The starting design was an antibody Fv modelled against a bacterial ferrous iron transporter FeoA-like domain-containing protein, with its light chain along one target loop and its heavy chain across the neighbouring surface.

Target sequence: MFIYRHRHHHRDTETDKTSLADIDDGQSGTIVSIFGGRALTKRLADLGLKEGTQIKVIGKTLFSGPVQIEVCGSRLALGRGLASKIIMELK

Starting Fv: VH: QVQLVQSGAEVKKPGASVKVSCKASGYTSTDENVHWVRQAPGQGLEWMGRINILLGFTKYAPRLQDRVTMTRDTSTSTVYMELSSLRSEDTAVYYCARENYLTDDEYWGQGTTVTVSS VL: DVVMTQSPLSLPVTLGQPASISCKSSQSLLNFDGTYDLHWFQQRPGQSPRRLIYKASIRDSGVPDRFSGSGSGTDFTLKISRVEAEDVGVYYCMQTKQYPLTFGQGTRLEIK

Predicted starting complex, target first:
Amino acid sequence: MFIYRHRHHHRDTETDKTSLADIDDGQSGTIVSIFGGRALTKRLADLGLKEGTQIKVIGKTLFSGPVQIEVCGSRLALGRGLASKIIMELK
Amino acid sequence: QVQLVQSGAEVKKPGASVKVSCKASGYTSTDENVHWVRQAPGQGLEWMGRINILLGFTKYAPRLQDRVTMTRDTSTSTVYMELSSLRSEDTAVYYCARENYLTDDEYWGQGTTVTVSS
Amino acid sequence: DVVMTQSPLSLPVTLGQPASISCKSSQSLLNFDGTYDLHWFQQRPGQSPRRLIYKASIRDSGVPDRFSGSGSGTDFTLKISRVEAEDVGVYYCMQTKQYPLTFGQGTRLEIK
Repeated sequence: MFIYRHRHHHRDTETDKTSLADIDDGQSGTIVSIFGGRALTKRLADLGLKEGTQIKVIGKTLFSGPVQIEVCGSRLALGRGLASKIIMELK
Repeated sequence: QVQLVQSGAEVKKPGASVKVSCKASGYTSTDENVHWVRQAPGQGLEWMGRINILLGFTKYAPRLQDRVTMTRDTSTSTVYMELSSLRSEDTAVYYCARENYLTDDEYWGQGTTVTVSS
Repeated sequence: DVVMTQSPLSLPVTLGQPASISCKSSQSLLNFDGTYDLHWFQQRPGQSPRRLIYKASIRDSGVPDRFSGSGSGTDFTLKISRVEAEDVGVYYCMQTKQYPLTFGQGTRLEIK
């Protein structure tokens, strides 16, 4: 069922969507989806990271390093692999 | 053993576009970014942008963002960089570099010479 | 943009002698996890760049142990303990702390 990936409007290269790993320091955005299975999505939700969650990027490495974010006034760090699977819409 | 093979040299006139391909052979992963770096004759390296293989998201150098487009075709393990509205100062060797952001592995293509002349 | 400044730009060295290349960034490359987003590349004549050192001090696979990287904050150094003929080329530092990714101007290493 990957037909939808190339028949639709290709939202992944348009407008304001990007991965959390690629948002600039100091930028904010909203989680619009998480690319991964149910286990990953549940693990992120247990950390307060789910669709609709607003996130500010505090600092990051741009290669294989972690991403520091701010969520609801608290700071946490996410590994690059995880951050690359969190799809964001910039505000 | 991953190898990156780029398309052949190009000669273009000002105002044209060029599209350079970068094909990976051997085993690759979708947990990778592909960067494009260019080098004008006798000059240093300039980062142009990168594309994420898994989801296709891009980030471009601000100096080039109006003229550069990067795309990927995961079925052929190929990434493309297109530069439009070419000028003589775009004459350079264009390199692709693939990085795995989980393992820190990095590999470079052989380079593609693009010459822009009247 | 983060400006990366290398010195020297030209480095003639006698075979078997040490070489040292400095790279200074216009702002700290320290990440929140204590690592540095500074990397070193070698470009031999007529070849593609090759990464030597990543995160300031980690030697890439297949890179001889005569190459080492050090530094912190804004000041970083690449050292070659004993220069060999195959080390001829241009050496670049690069930062990945923020976009756009930027390189130093390059240091041309030559055998005198």

Numbering was sequential along each chain. Light-chain CDR-L1 and CDR-L3 met the target's K60 to P66 loop, which presented the hydrophobic pair L62 and F63. Heavy-chain CDR-H2 covered target K17 to S19, F35 and I87 and formed salt bridges with D22 and D24, while CDR-H3 reached the helix bearing target R80 and S84. All structures and binding effects described here, however plausible, were computed rather than measured.

The first round tried light-chain Y99K, replacing a CDR-L3 tyrosine that rested against target L62. The predicted effect on binding was essentially nil, and the starting design remained the current lead. The pose shifted and the lysine just reached target D24, so a weak charge attraction may have offset the lost ring.

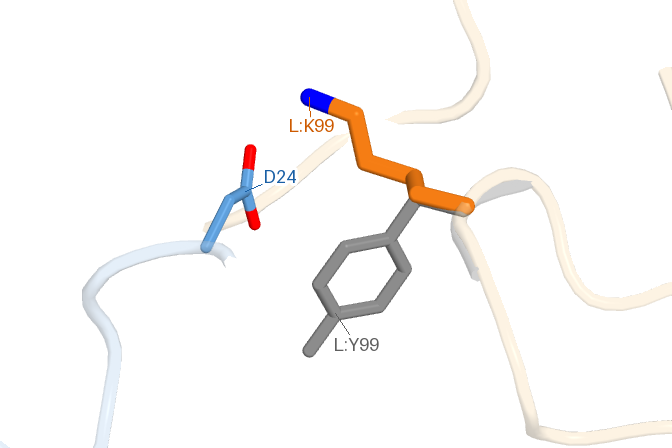
Light-chain Y99K near target D24, with the old side chain gray, the new one orange and target residues blue. The close-ups each come from a single predicted structure, whose polar contacts are dashed; the text goes by what most predictions agree on, which may be fewer bonds.

Light-chain F32R changed a CDR-L1 ring that lay across target G59, K60 and P66 to Q68. After this mutation, the Fv was predicted to bind more loosely. It could not be placed reliably, but a positive charge probably made a poor substitute for a flat hydrophobic face beside target K60.

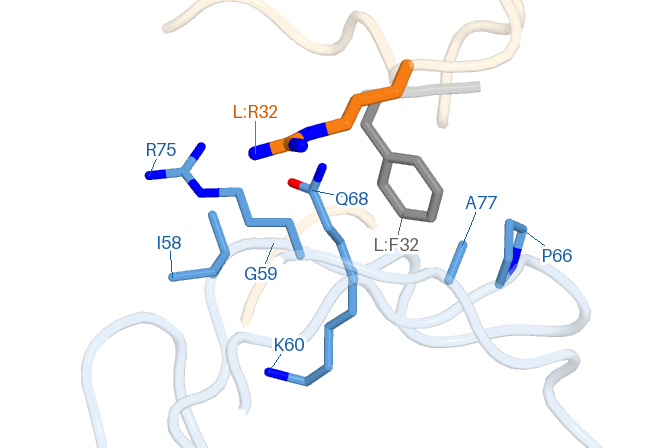
Light-chain F32R on the earlier pose, with target I58, G59, K60, P66 and Q68.

Next door, light-chain D33Y replaced an aspartate whose only partner was target P66. The complex was expected to form far more readily, and this variant became the current lead. The tyrosine covered target K60, T61 and P66 and hydrogen-bonded to the P66 backbone. As the pose shifted, light-chain F32 gained target I58, light-chain Y99 gained target F63, and heavy-chain Y101 hydrogen-bonded to target S84, though some other heavy-chain contacts lapsed. A broad ring tipped with a hydrogen-bond donor seemed to suit this loop much better than a short carboxylate.

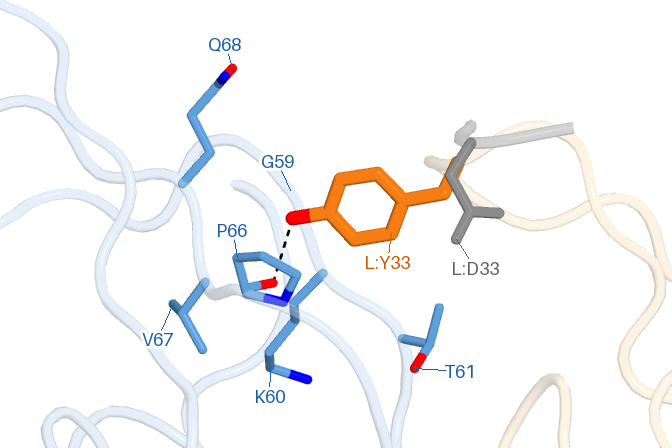
Light-chain D33Y with target G59 to T61 and P66 to Q68.

Heavy-chain L102H altered a CDR-H3 leucine that only grazed target G81. The variant was modelled as binding far less tightly than the current lead. No dependable pose emerged, and so slight a contact did not explain so large a loss.

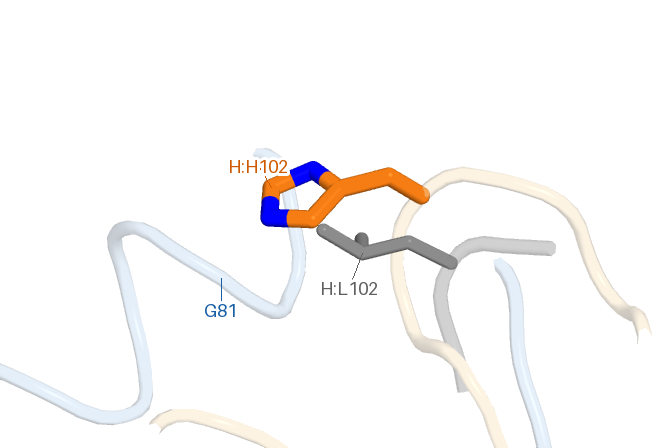
Heavy-chain L102H beside target G81.

Round five tried light-chain Y99V, at a tyrosine now touching both target L62 and F63. The computed verdict was a large loss, with no trustworthy structure to inspect. Since lysine had been tolerated, albeit in the starting design, reach may have mattered more than aromaticity, and the short, branched valine had little to offer.

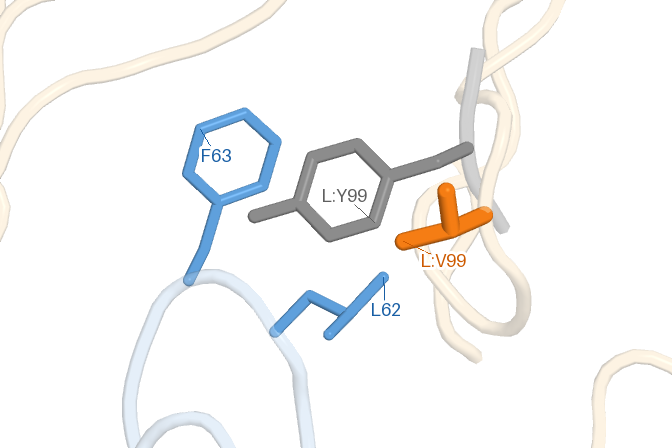
Light-chain Y99V with target L62 and F63.

Light-chain T96I changed a CDR-L3 threonine lying against target F63. With isoleucine there, the Fv was predicted to bind tighter, and the mutation joined the current lead. The partner was still F63, so the benefit probably came from trading a hydroxyl for more hydrocarbon beside the phenyl ring.

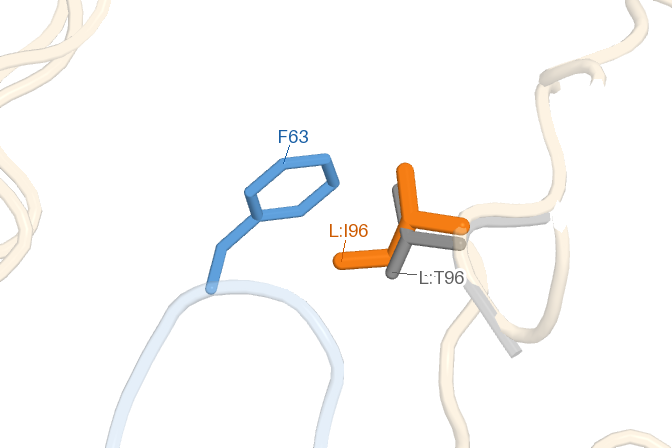
Light-chain T96I beside target F63.

Heavy-chain N52E replaced a CDR-H2 asparagine with no lasting hold on the target. The complex was expected to form about as readily as before, and the current lead stood. The glutamate found no stable partner either.

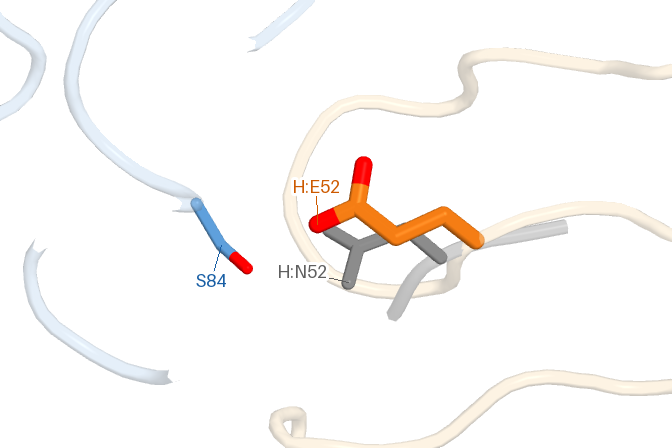
Heavy-chain N52E near target S84.

Heavy-chain R50Y exchanged the CDR-H2 arginine that formed a salt bridge with target D22. This variant was predicted to bind much less tightly than the current lead. Its placement was uncertain, but a neutral tyrosine could not have preserved the charge pair, which seemed the likeliest cause.

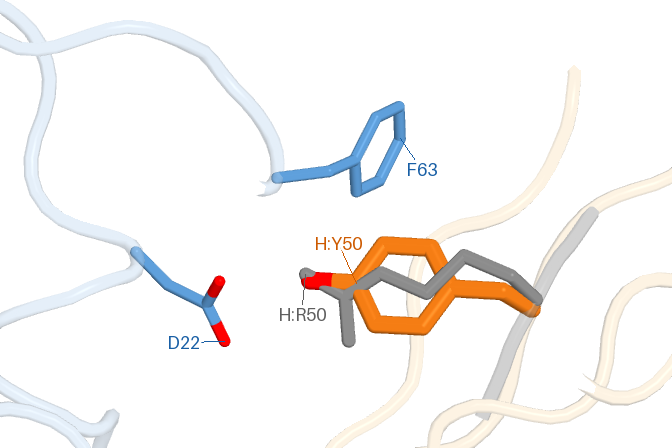
Heavy-chain R50Y on the earlier pose, with target D22 and F63.

Round nine tried light-chain F32I, where the ring now met target I58, G59, K60 and Q68. The prediction for binding was a loss. Isoleucine kept G59 and K60 but missed the strand residues I58 and Q68, suggesting that hydrophobicity without the ring's breadth was not enough.

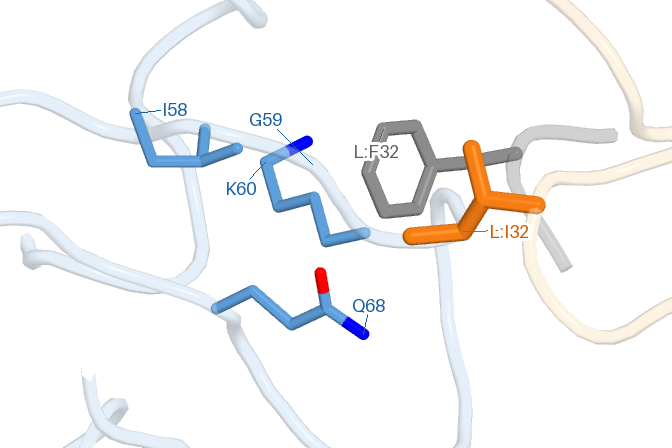
Light-chain F32I with target I58, G59, K60 and Q68.

Heavy-chain F57M replaced the CDR-H2 phenylalanine stretched along target K17, T18 and S19. Afterwards the Fv was modelled as binding more loosely. Methionine held only T18, presumably because a slender, flexible side chain covered less of the loop than a rigid ring.

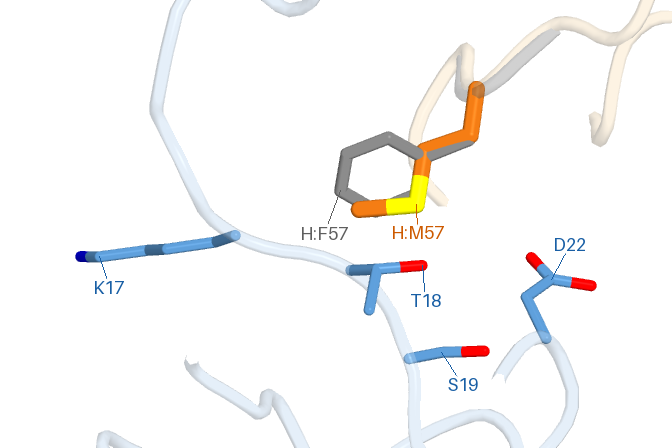
Heavy-chain F57M with target K17, T18, S19 and D22.

Heavy-chain E99H changed a CDR-H3 glutamate at the fringe of target F63. The complex was predicted to form about as readily, so the current lead was retained. Histidine settled against F63 and heavy-chain Y101 regained target G81, but light-chain F32 lost target K60 and light-chain Y99 lost F63. These changes may have cancelled out.

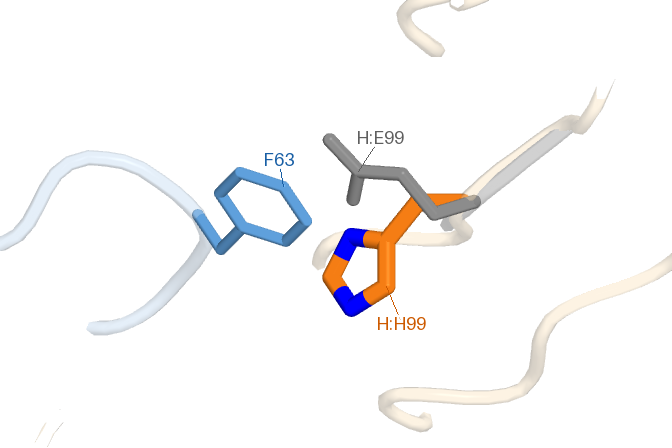
Heavy-chain E99H beside target F63.

Round twelve combined heavy-chain N52E and E99H, replacing the unengaged asparagine and the glutamate that skimmed target F63. The double variant was expected to bind more tightly than the current lead, and took its place. H99 lay against F63, while E52 just brushed target S84. Heavy-chain K59 met target D22 and heavy-chain D104 recovered a hydrogen bond to target S64, although light-chain Y99 again lost F63. Neither mutation had helped alone, so the pair may have subtly reseated the heavy chain.

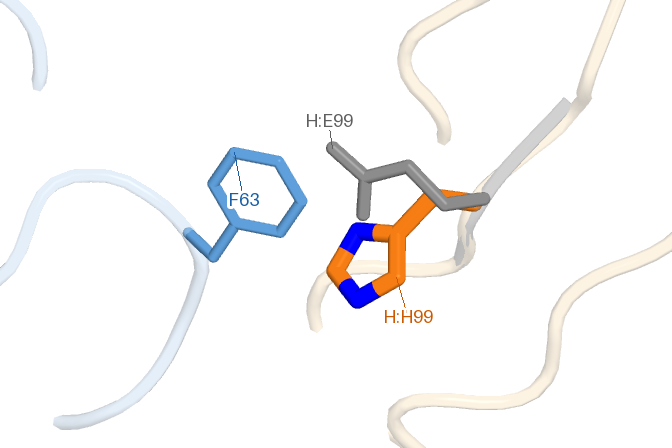
Heavy-chain E99H in the double variant, beside target F63.

Heavy-chain V34A shortened a CDR-H1 valine that made no consistent target contact. The computed call was no change, and valine stayed. Alanine was equally uninvolved, and the domain apparently tolerated the smaller side chain.

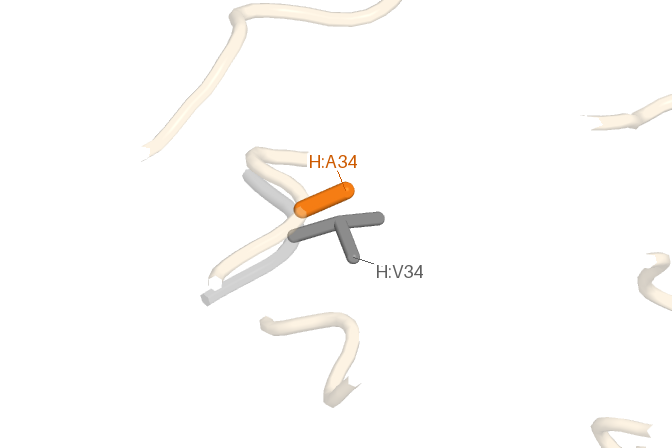
Heavy-chain V34A, with no target residue close enough to draw.

Light-chain F32G removed the side chain then touching target I58, G59 and Q68. The resulting Fv was predicted to bind more loosely. Glycine made no persistent contact, and a new hydrogen bond from light-chain Y33 to the target G59 backbone apparently could not compensate for the missing ring.

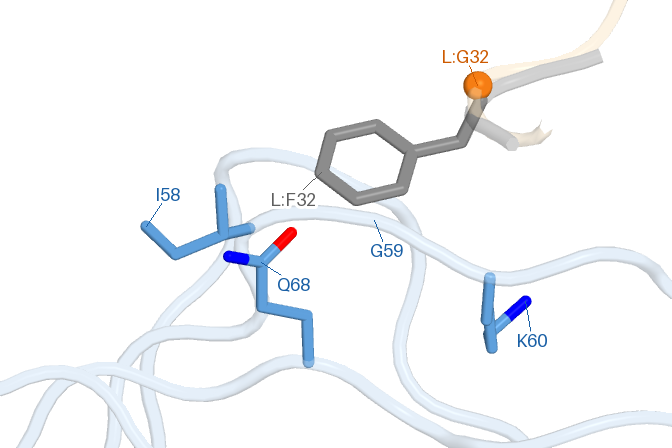
Light-chain F32G with target I58, G59, K60 and Q68.

Round fifteen paired heavy-chain F57H with light-chain D37T. The phenylalanine had covered target K17 to S19 and I87, while the CDR-L1 aspartate had grazed target T61. The complex was expected to form far less readily, and no reliable pose was found. A smaller, more polar ring might have fitted poorly near target I87, but the effects of the two mutations could not be separated.

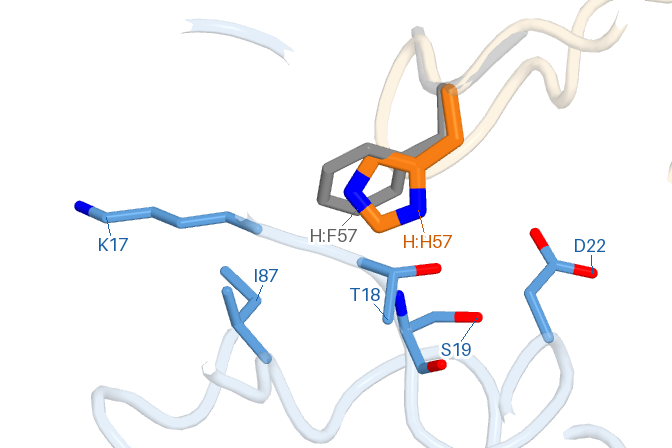
Heavy-chain F57H on the earlier pose, with target K17 to S19, D22 and I87.

Light-chain H39M in CDR-L1 and Q98I in CDR-L3 came together, at residues in marginal contact with target F63 and L62, respectively. The variant was modelled as binding about as tightly as the current lead, and was not carried forward. Methionine engaged F63 more fully while isoleucine stayed at the edge of L62, so extra hydrophobic contact here did not seem to guarantee a gain.

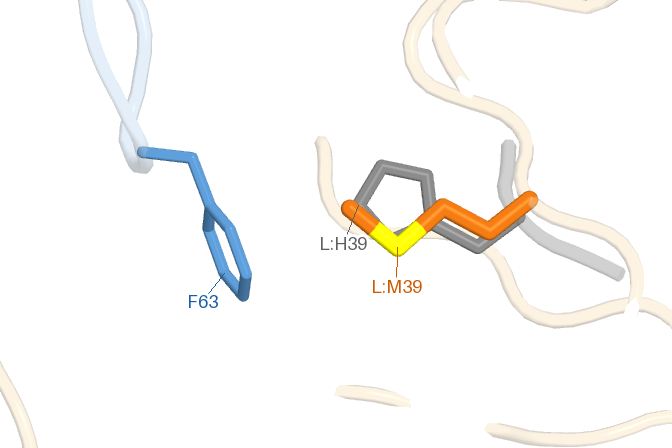
Light-chain H39M beside target F63.

Heavy-chain E52A trimmed the glutamate that brushed target S84. The prediction was no appreciable change, and glutamate was kept. Alanine had no regular partner, while heavy-chain L54 picked up S84. The earlier paired gain therefore probably did not depend on the carboxylate itself.

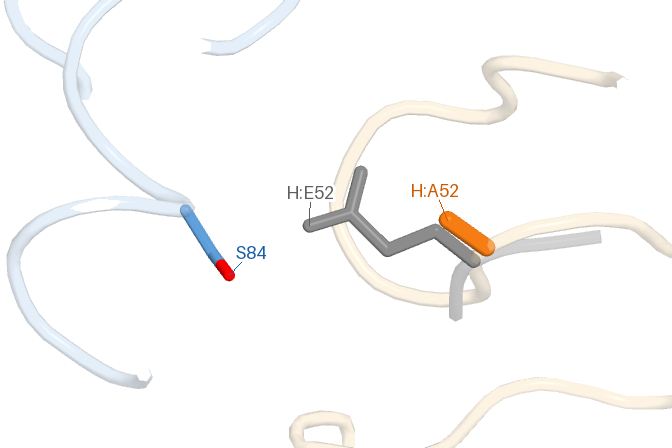
Heavy-chain E52A near target S84.

Light-chain N31M and L101I changed a CDR-L1 asparagine against target T61 and a CDR-L3 leucine against target F63. With both mutations, the Fv was predicted to bind far more loosely. Methionine touched target K60 and T61, isoleucine kept F63, and light-chain D37 and H39 gained contacts with T61 and F63, respectively. However, light-chain F32 lost target I58 and light-chain Y33 lost target K60. Disturbing those rings may have been costly, but the contacts did not explain the size of the loss or single out either mutation.

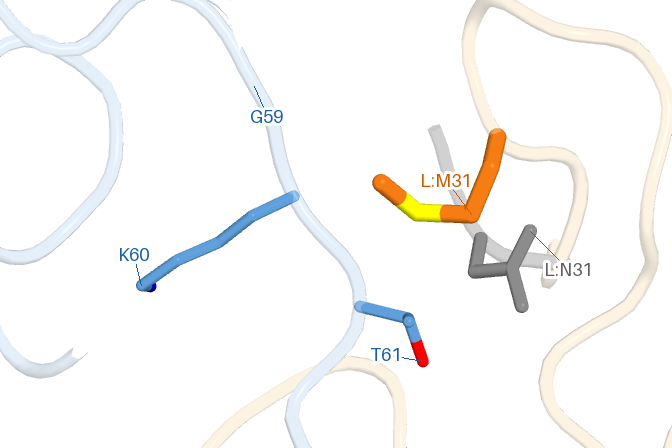
Light-chain N31M with target G59, K60 and T61.

The best design overall was that of round twelve, carrying light-chain D33Y and T96I with heavy-chain N52E and E99H. Its predicted binding ranked far above the start, and its interface was modelled with confidence.

Final Fv: VH: QVQLVQSGAEVKKPGASVKVSCKASGYTSTDENVHWVRQAPGQGLEWMGRIEILLGFTKYAPRLQDRVTMTRDTSTSTVYMELSSLRSEDTAVYYCARHNYLTDDEYWGQGTTVTVSS VL: DVVMTQSPLSLPVTLGQPASISCKSSQSLLNFYGTYDLHWFQQRPGQSPRRLIYKASIRDSGVPDRFSGSGSGTDFTLKISRVEAEDVGVYYCMQIKQYPLTFGQGTRLEIK

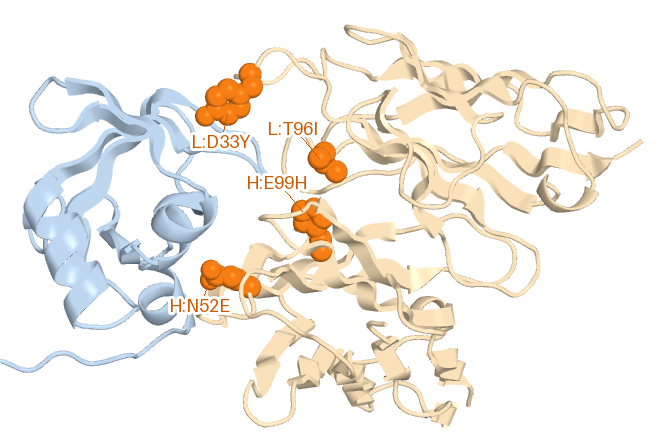
The whole final complex, with the target pale blue, the Fv pale orange and side chains that differ from the start as orange spheres.

The predictions chiefly favored aromatic cover for the target's I58 to Q68 segment: phenylalanine at light-chain 32 across the strands, and tyrosine at light-chain 33 along the loop, hydrogen-bonded to the target P66 backbone. Around target F63 they favored hydrophobic isoleucine at light-chain 96, with histidine at heavy-chain 99 helping only when heavy-chain N52 was also replaced. On the neighbouring surface they preferred arginine at heavy-chain 50 opposite target D22, and phenylalanine at heavy-chain 57 over target K17 to S19 and I87. Heavy-chain L54, L55 and Y101 also lined the interface but were never varied.

They argued against giving up those rings or the salt bridge, against valine at light-chain 99 or histidine at heavy-chain 102, and against combining light-chain N31M with L101I. Heavy-chain 34 and 52 and light-chain 39 and 98 appeared to leave the most room for variation.